Interviewer: The target is the type IV pilus assembly protein PilZ from Desulfococcus.

Target sequence: MNEVKAFIDNSGEAVIKCPRCHATRVVDVKEYSRLDHIVRFKVTCPCKHVYRVILERREFFRKPVRLTGVCRMREGVPAVDIHIHNLSRKGLRIELMKDDPPAIGDKVTVEFRLDDEKKTLIRKEALVRTLMGRFVGLEFFSIDPYNVYDKALGFYLM

Starting binder: QSEEQREAIYQLALNIFVSFLEQNEKLSEKEKEKAVEEFKKKFEENKGNLDNFEVADDGGKIVFQFQPLQ

Predicted starting complex, target first:
Amino acid sequence: MNEVKAFIDNSGEAVIKCPRCHATRVVDVKEYSRLDHIVRFKVTCPCKHVYRVILERREFFRKPVRLTGVCRMREGVPAVDIHIHNLSRKGLRIELMKDDPPAIGDKVTVEFRLDDEKKTLIRKEALVRTLMGRFVGLEFFSIDPYNVYDKALGFYLM
Amino acid sequence: QSEEQREAIYQLALNIFVSFLEQNEKLSEKEKEKAVEEFKKKFEENKGNLDNFEVADDGGKIVFQFQPLQ
Repeated sequence: MNEVKAFIDNSGEAVIKCPRCHATRVVDVKEYSRLDHIVRFKVTCPCKHVYRVILERREFFRKPVRLTGVCRMREGVPAVDIHIHNLSRKGLRIELMKDDPPAIGDKVTVEFRLDDEKKTLIRKEALVRTLMGRFVGLEFFSIDPYNVYDKALGFYLM
Repeated sequence: QSEEQREAIYQLALNIFVSFLEQNEKLSEKEKEKAVEEFKKKFEENKGNLDNFEVADDGGKIVFQFQPLQ
């Protein structure tokens, strides 16, 4: 079953788009701002496609990217080359260029440069949350609005 | 889950369902009112769990159901 993200705009509405036929619906989701957990629901489209919608605030949007960098699994171990496939304020999805995956729950350090004009450096710790072959889902270990790297990510993802 | 959270979950689910109803031009106002009442009963029966919530627009008819997950 396909899962699609519906981003909530400033007016408290989200657009639901069928991934098969692209039919759209506008839904009132203003109450989402009062919730402290993830909301999912299933939609059956008139085209008969069945998919799941996950609601997200715009600031947690995962931007598709084509970045490269390194991931250090622990201190004293050589870093592994990575490709970064999406990026958000809370995490990223990477591809390991070496067949030696970490374990779920491991804390790693990622270092990469954004594709902005200044090639801004990002260096952050992250927790391994998902594994699928060489693809690893990472959640940043901490998010601090006064940290230089979190500020840079916030600006880049605006 | 606090009482405030349960109320917010209820209002969110209802607003989603009503959004689908309002975009359906084939339903009468009376049919929409009956659908909303049925929604309220089913939401309570599902213990307020939105993750099991399904909305379908099948042939110009809006239906929903709450399904147990596992």

Nothing here is measured; all structures and effects on binding are computed predictions.

The first design changes binder Gln5 to Lys, Ile16 to Leu and Phe20 to Leu. Gln5 hydrogen-bonds to the target backbone at Arg34 and Asp36, Ile16 touches target Val29 and Phe41, and Phe20 touches target Arg25, Val27 and Val43. Does this variant outperform the start?

Designer: No, it is predicted to bind far worse. Lys5 trades the backbone bonds for one to target His37, Leu16 shifts from target Val29 to Val27, and Leu20 loses Val43. Losing the helix's backbone anchor may matter, but no mutation is isolated.

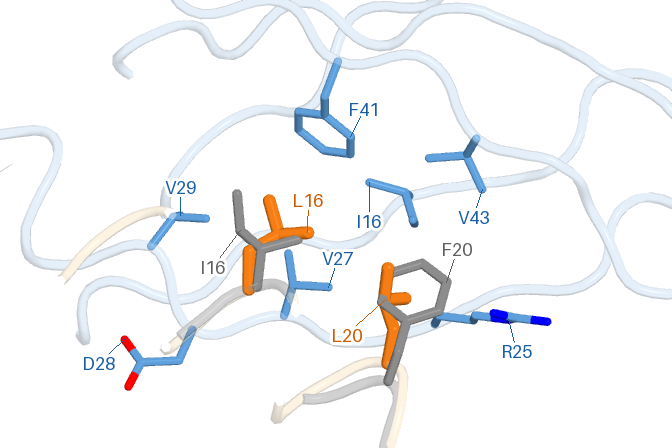
Phe20 to Leu and Ile16 to Leu near target Val27, Phe41 and Val43, with old side chains gray, new ones orange and target residues blue. Dashes in these pictures mark polar contacts in a single prediction; some don't hold up in repeat predictions, and the text doesn't count them.

Interviewer: Tell me what Leu50 to Ile and Asp57 to Lys do to affinity. Leu50 touches target Val39, while Asp57 forms a salt bridge with target Arg25 and a backbone bond with Thr44.

Designer: They lower predicted affinity. Neither new residue keeps a stable contact, and lysine is plausibly repelled by the arginine that attracts aspartate.

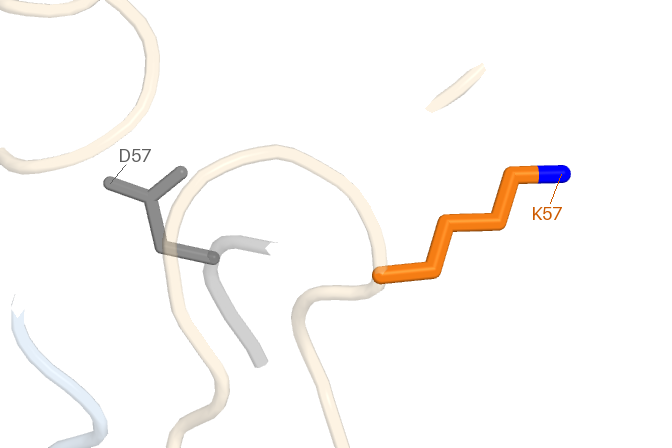
Asp57 to Lys, with the old binder laid onto the new pose.

Interviewer: How would binding shift with Ile9 to Arg, Ala56 to Glu and Gln67 to Lys? Ile9 rests on target Leu35 and His37, Ala56 on target Thr44, and Gln67 has no regular partner.

Designer: It is predicted to stay about level, so the start remains the best design so far. All three keep their contact patterns, and the new charges apparently find nothing to pair with.

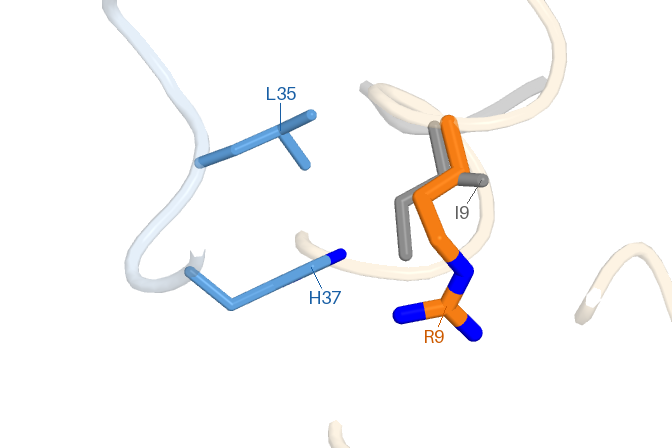
Ile9 to Arg beside target Leu35 and His37.

Interviewer: Next come Gln11 to Arg, Phe20 to Leu and Gln65 to Glu. Gln11 touches target Glu31, Phe20 meets target Arg25, Val27 and Val43, and Gln65 has no lasting contact. Does this outperform the start?

Designer: Yes, it is predicted to bind better and becomes the best design so far. Arg11 stays against target Glu31, now with a complementary charge, and Leu20 keeps target Arg25 and Val27. Glu65 gains a backbone bond to target Arg40 and a salt bridge to Arg52. The binder's second strand now pairs with the target strand, a role its first strand has in the starting design. That may explain the gain, though the mutations share the credit.

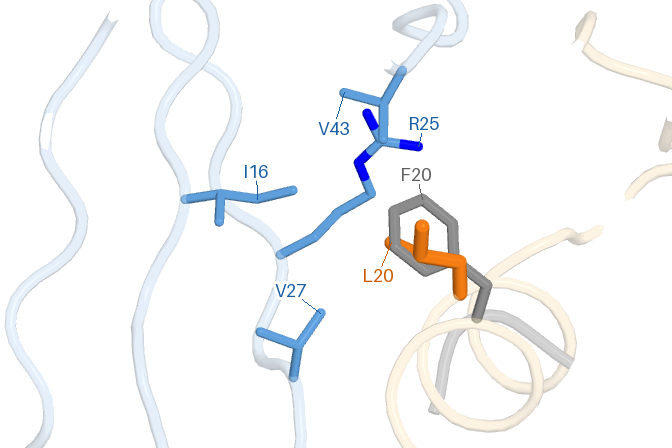
Phe20 to Leu near target Arg25, Val27 and Val43.

Interviewer: Tell me what Gly60 to Tyr and Gln67 to His do to that design. Gly60, in a loop, grazes target Thr44, while Gln67 now lies against target Ile38 and hydrogen-bonds to Arg40.

Designer: They lower modelled affinity. Tyr60 reaches target Arg25, Val43, Cys45 and Pro46, but His67 keeps only a backbone bond to target Ile38. Losing glutamine's side-chain contacts, or glycine's flexibility, may outweigh the added packing.

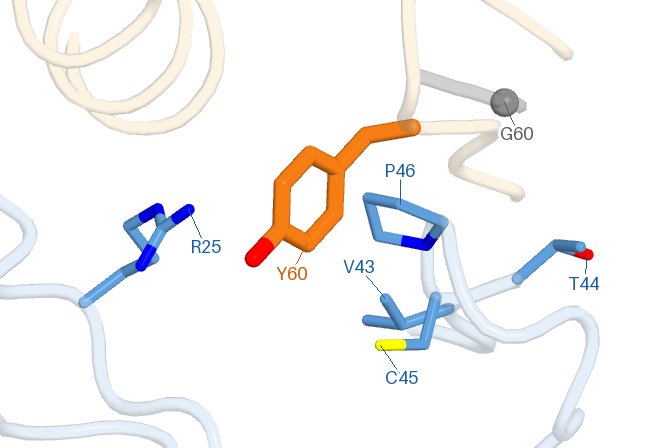
Gly60 to Tyr near target Arg25, Val43 and Pro46, with the old binder laid onto the new pose.

Interviewer: How would binding shift with Glu4 to Pro and Leu20 to Phe? Glu4 has no consistent partner, and Leu20 sits on target Arg25 and Val27.

Designer: It is expected to weaken greatly. Phe20 adds target Ile16 and Val43, so the extra packing offers no explanation. Pro4 stays off the target but could disturb the helix, and the larger ring might fit this arrangement poorly.

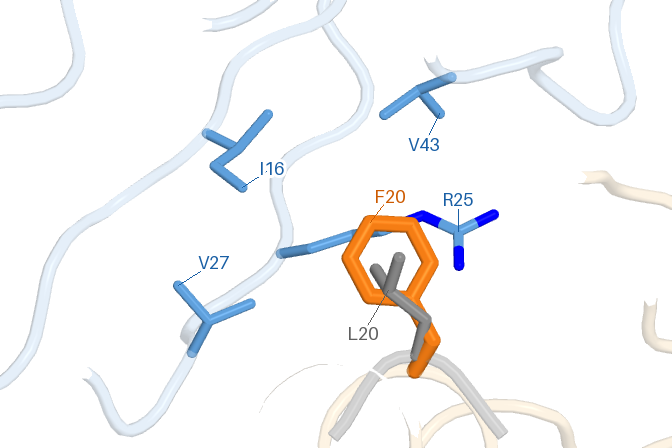
Leu20 to Phe among target Ile16, Arg25, Val27 and Val43.

Interviewer: Does Leu20 to Ala with Val63 to Phe outperform the best design so far? Leu20 covers target Arg25 and Val27, and Val63 meets target Lys42 through both backbone and side chain.

Designer: No, its predicted binding is far worse. Phe63 preserves both contacts, but Ala20 hardly reaches target Arg25, and binder Ser19 and Gln23 lose their bonds to the target backbone. Alanine seems too small to seat this end of the helix.

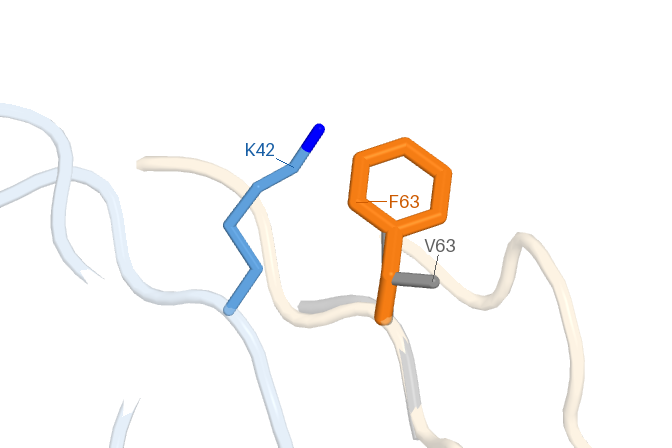
Val63 to Phe beside target Lys42.

Interviewer: Tell me what Ala8 to Gln, Arg11 to His and Leu12 to Met do. Ala8 touches target Arg34 and Leu35, Arg11 touches target Glu31, and Leu12 nestles among target Val29, Glu31, Tyr32 and Val39.

Designer: They lower computed affinity. Met12 keeps leucine's partners and adds target Leu35, whereas Gln8 and His11 only skim theirs. That loosening, along with the loss of arginine's charge, is the likelier cost.

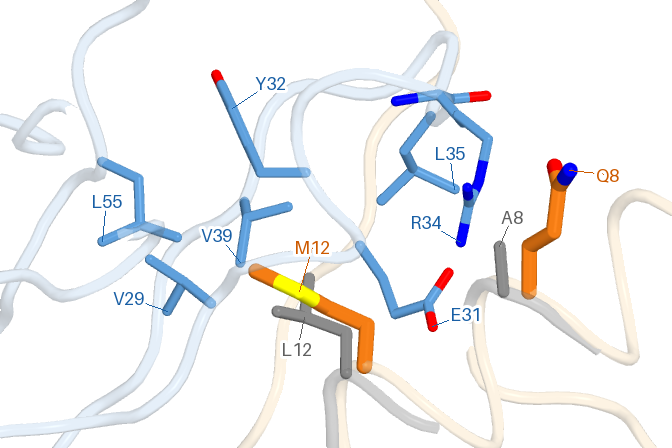
Leu12 to Met and Ala8 to Gln near target Tyr32, Arg34 and Leu35.

Interviewer: How would binding shift with Leu12 to Ala and Leu69 to Phe? Leu12 fills that same patch, and Leu69 lies against target Asp36, His37 and Ile38.

Designer: It is predicted to weaken. Phe69 retains its neighbours, but Ala12 merely brushes target Glu31 and Leu35, probably leaving the hydrophobic patch underfilled.

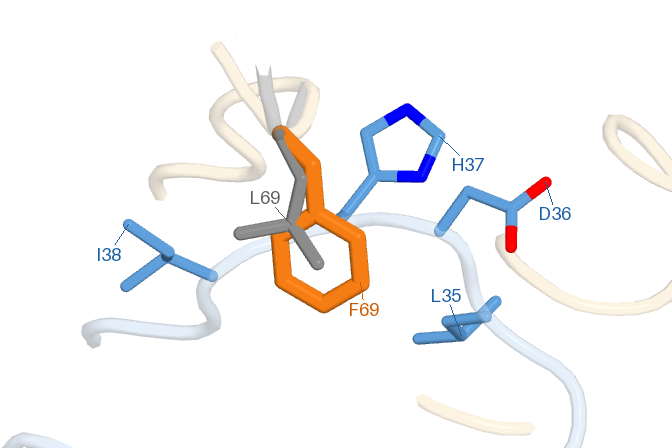
Leu69 to Phe beside target Asp36, His37 and Ile38.

Interviewer: Consider Ile16 to Trp, Leu20 to Glu and Lys26 to Asp. Binder Ile16 touches target Val27, Val29 and Phe41, Leu20 touches target Arg25 and Val27, and Lys26 sits near target Lys48. Does this outperform the best design so far?

Designer: No, it falls far short in predicted binding. Glu20 forms a salt bridge with target Arg25 but leaves Val27. Trp16 gains target Ile16, Val43 and Val53 but loses Val29, and Asp26 has no stable contact. Binder Asn15 and Ser19 both release target Asp28, suggesting that bulk and charge displace the helix.

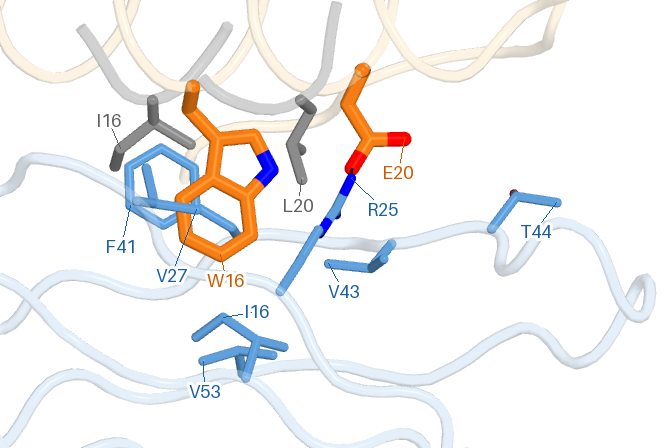
Ile16 to Trp and Leu20 to Glu near target Arg25, Val27 and Phe41.

Interviewer: Tell me what Leu12 to Met, Asn15 to Asp and Leu69 to Ile do. Leu12 occupies the patch around target Val29, Asn15 touches target Asp28, and Leu69 spans target Asp36 through Ile38.

Designer: They leave predicted affinity about unchanged. Met12 again adds target Leu35, while Ile69 loses target Ile38. Asp15 pairs with target Lys30 but sits near the acidic Asp28 and Glu31, so gains and costs may cancel.

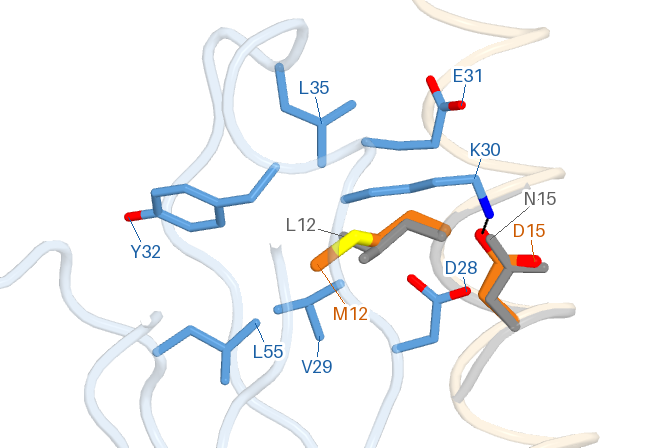
Leu12 to Met and Asn15 to Asp near target Asp28, Lys30, Glu31 and Leu35.

Interviewer: How would binding shift with Phe66 to Asp and Pro68 to Leu? On the second strand, Phe66 contacts target Leu35 and Val39, and Pro68 contacts target His37.

Designer: It is expected to weaken. Leu68 keeps its partner, but Asp66 abandons the hydrophobic pair, and binder Gln67 and Leu69 lose their backbone bonds. The aromatic ring probably helps hold this end of the strand down.

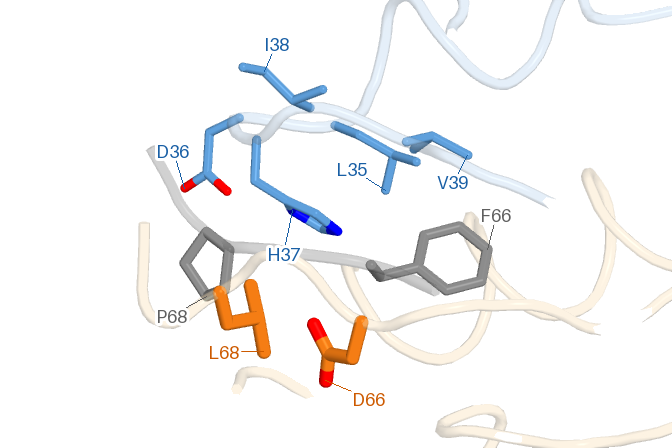
Phe66 to Asp and Pro68 to Leu near target Leu35, His37 and Val39.

Interviewer: Does Leu20 to Tyr with Glu65 to Ile outperform the best design so far? Leu20 touches target Arg25 and Val27, and Glu65 engages target Arg40 and Arg52.

Designer: No, it underperforms in the prediction. Tyr20 swaps target Val27 for Val43, and Ile65 keeps target Arg40 but cannot form the Arg52 salt bridge. Either loss could be responsible.

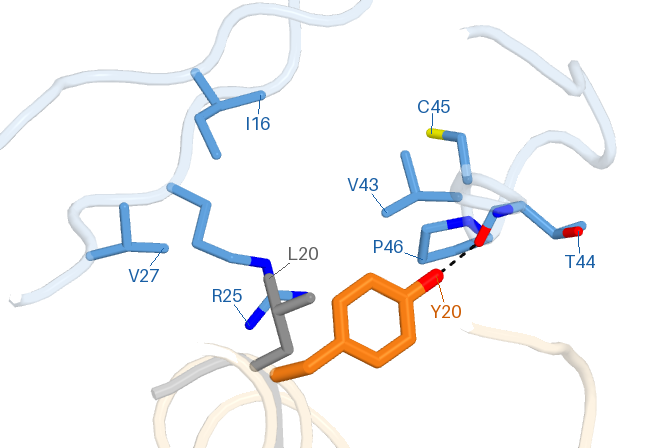
Leu20 to Tyr near target Arg25, Val27 and Val43.

Interviewer: Tell me what Ile16 to Thr and Gln67 to Glu do. Binder Ile16 rests on target Val27, Val29 and Phe41, and Gln67 meets target Ile38 and Arg40.

Designer: They lower modelled affinity. Glu67 gains a salt bridge to target Arg40, but Thr16 loses target Val29. A smaller, polar side chain probably suits that oily surface poorly.

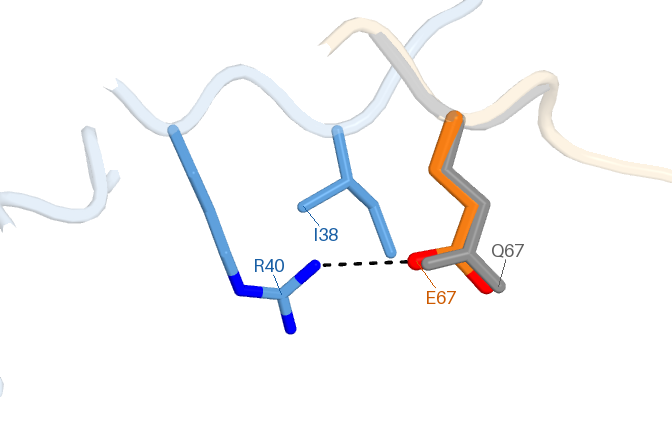
Gln67 to Glu beside target Ile38 and Arg40.

Interviewer: How would binding shift with Ala8 to Ile and Lys61 to Phe? Ala8 touches target Arg34 and Leu35, while Lys61 only skims target Lys42, Val43 and Thr44.

Designer: It is predicted to stay much the same, so neither is kept. Ile8 adds target Glu31, and Phe61 remains marginal. Binder Arg11 forms a salt bridge with target Glu31 but also approaches the positive Arg34, perhaps offsetting the benefit.

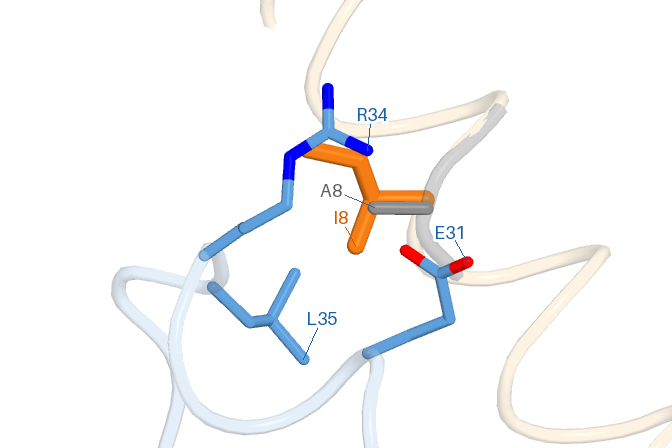
Ala8 to Ile near target Glu31, Arg34 and Leu35.

Interviewer: Does Ile9 to Met with Lys61 to Thr outperform the best design so far? Ile9 lies on target Leu35 and His37, and Lys61 grazes target Lys42 through Thr44.

Designer: Yes, predicted binding improves, and both mutations carry forward. Each keeps the same neighbours, so their own contacts don't explain it. Binder Gln5 gains packing against target His37, hinting that flexible methionine lets the helix settle. Arg11 also bridges to target Glu31, though it does so in the previous design without a gain.

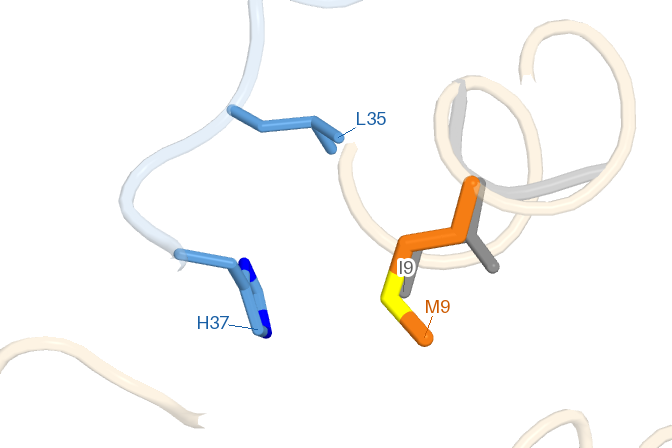
Ile9 to Met beside target Leu35 and His37.

Interviewer: Tell me what Ile16 to Arg and Thr61 to Asp do. Binder Ile16 covers target Val27, Val29 and Phe41, and Thr61 lightly meets target Lys42 through Thr44.

Designer: They lower predicted affinity greatly. No reliable bound arrangement emerges, so the new contacts are unknown. Forcing arginine's charge into a hydrophobic patch is a plausible cause.

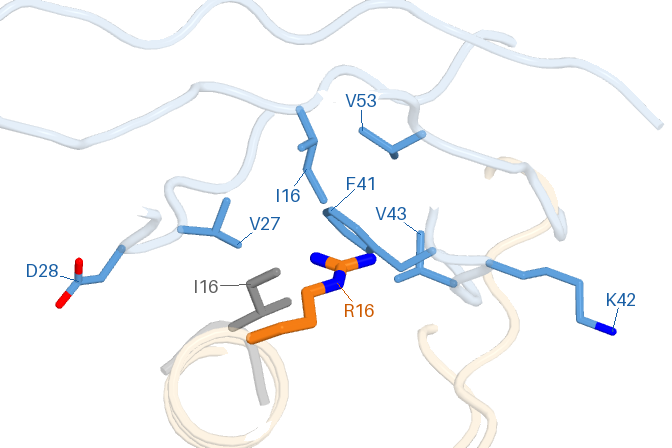
Ile16 to Arg near target Val27 and Phe41, with the variant laid onto the earlier design's pose.

Interviewer: How would binding shift with Gln1 to Trp and Arg11 to Gln? Gln1 just reaches target His37, and Arg11 pairs with target Glu31 near Arg34.

Designer: It is predicted to weaken sharply. Trp1 settles against target His37, while binder Gln5 loses its packing there and its bond to target Asp36. Gln11 still touches target Glu31, without the salt bridge. Both a displaced Gln5 and the missing charge could contribute.

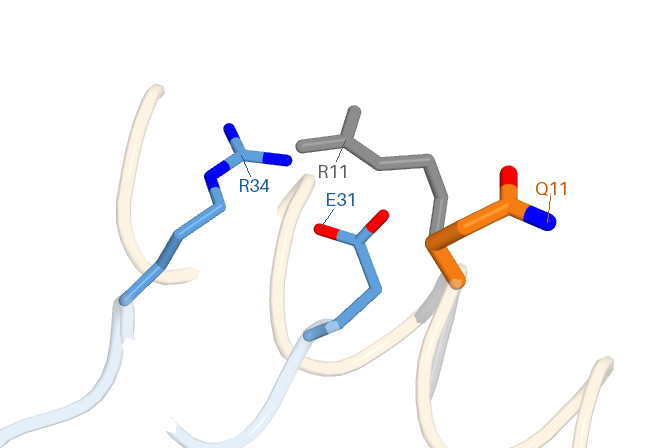
Arg11 to Gln near target Glu31 and Arg34.

Interviewer: Which design is best overall?

Designer: The one carrying Ile9 to Met, Gln11 to Arg, Phe20 to Leu, Lys61 to Thr and Gln65 to Glu. It is predicted to bind far better than the start, with a confidently modelled interface.

Final sequence: QSEEQREAMYRLALNIFVSLLEQNEKLSEKEKEKAVEEFKKKFEENKGNLDNFEVADDGGTIVFEFQPLQ

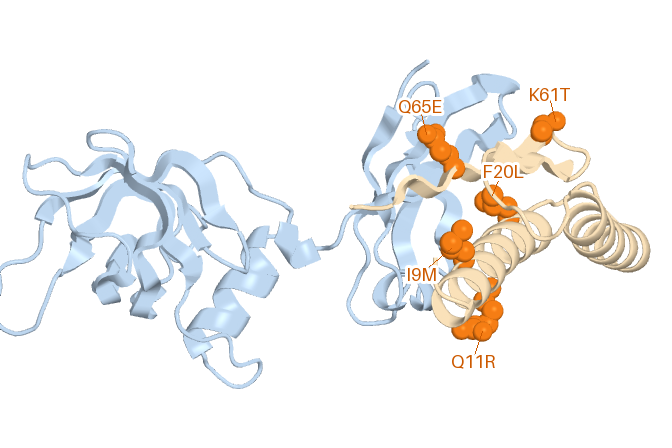
The final complex, with the target pale blue, the binder pale orange and side chains that differ from the start as orange spheres.

Interviewer: What does this target want from a binder?

Designer: The predictions favor a helix covering target Val27, Val29, Leu35, Val39 and Phe41, beside a strand whose positions 63, 65 and 67 make backbone bonds to target Lys42, Arg40 and Ile38. On the binder, they favor medium-sized hydrophobic side chains, namely Met9, Leu or Met at 12, Ile16 and Leu20, with Phe66 supporting the strand. Around that core, they favor Arg11 facing target Glu31, and binder Gln5, Ser19 and Gln23 bonding to the target backbone.

Because the mutations come in groups, each preference is an inference. Still, the predictions argue against alanine at 12 or 20, aromatic or polar residues at 16 or 20, aspartate at 66, and proline in the helix. Extra contacts or salt bridges do not appear to repay a disturbed hydrophobic core.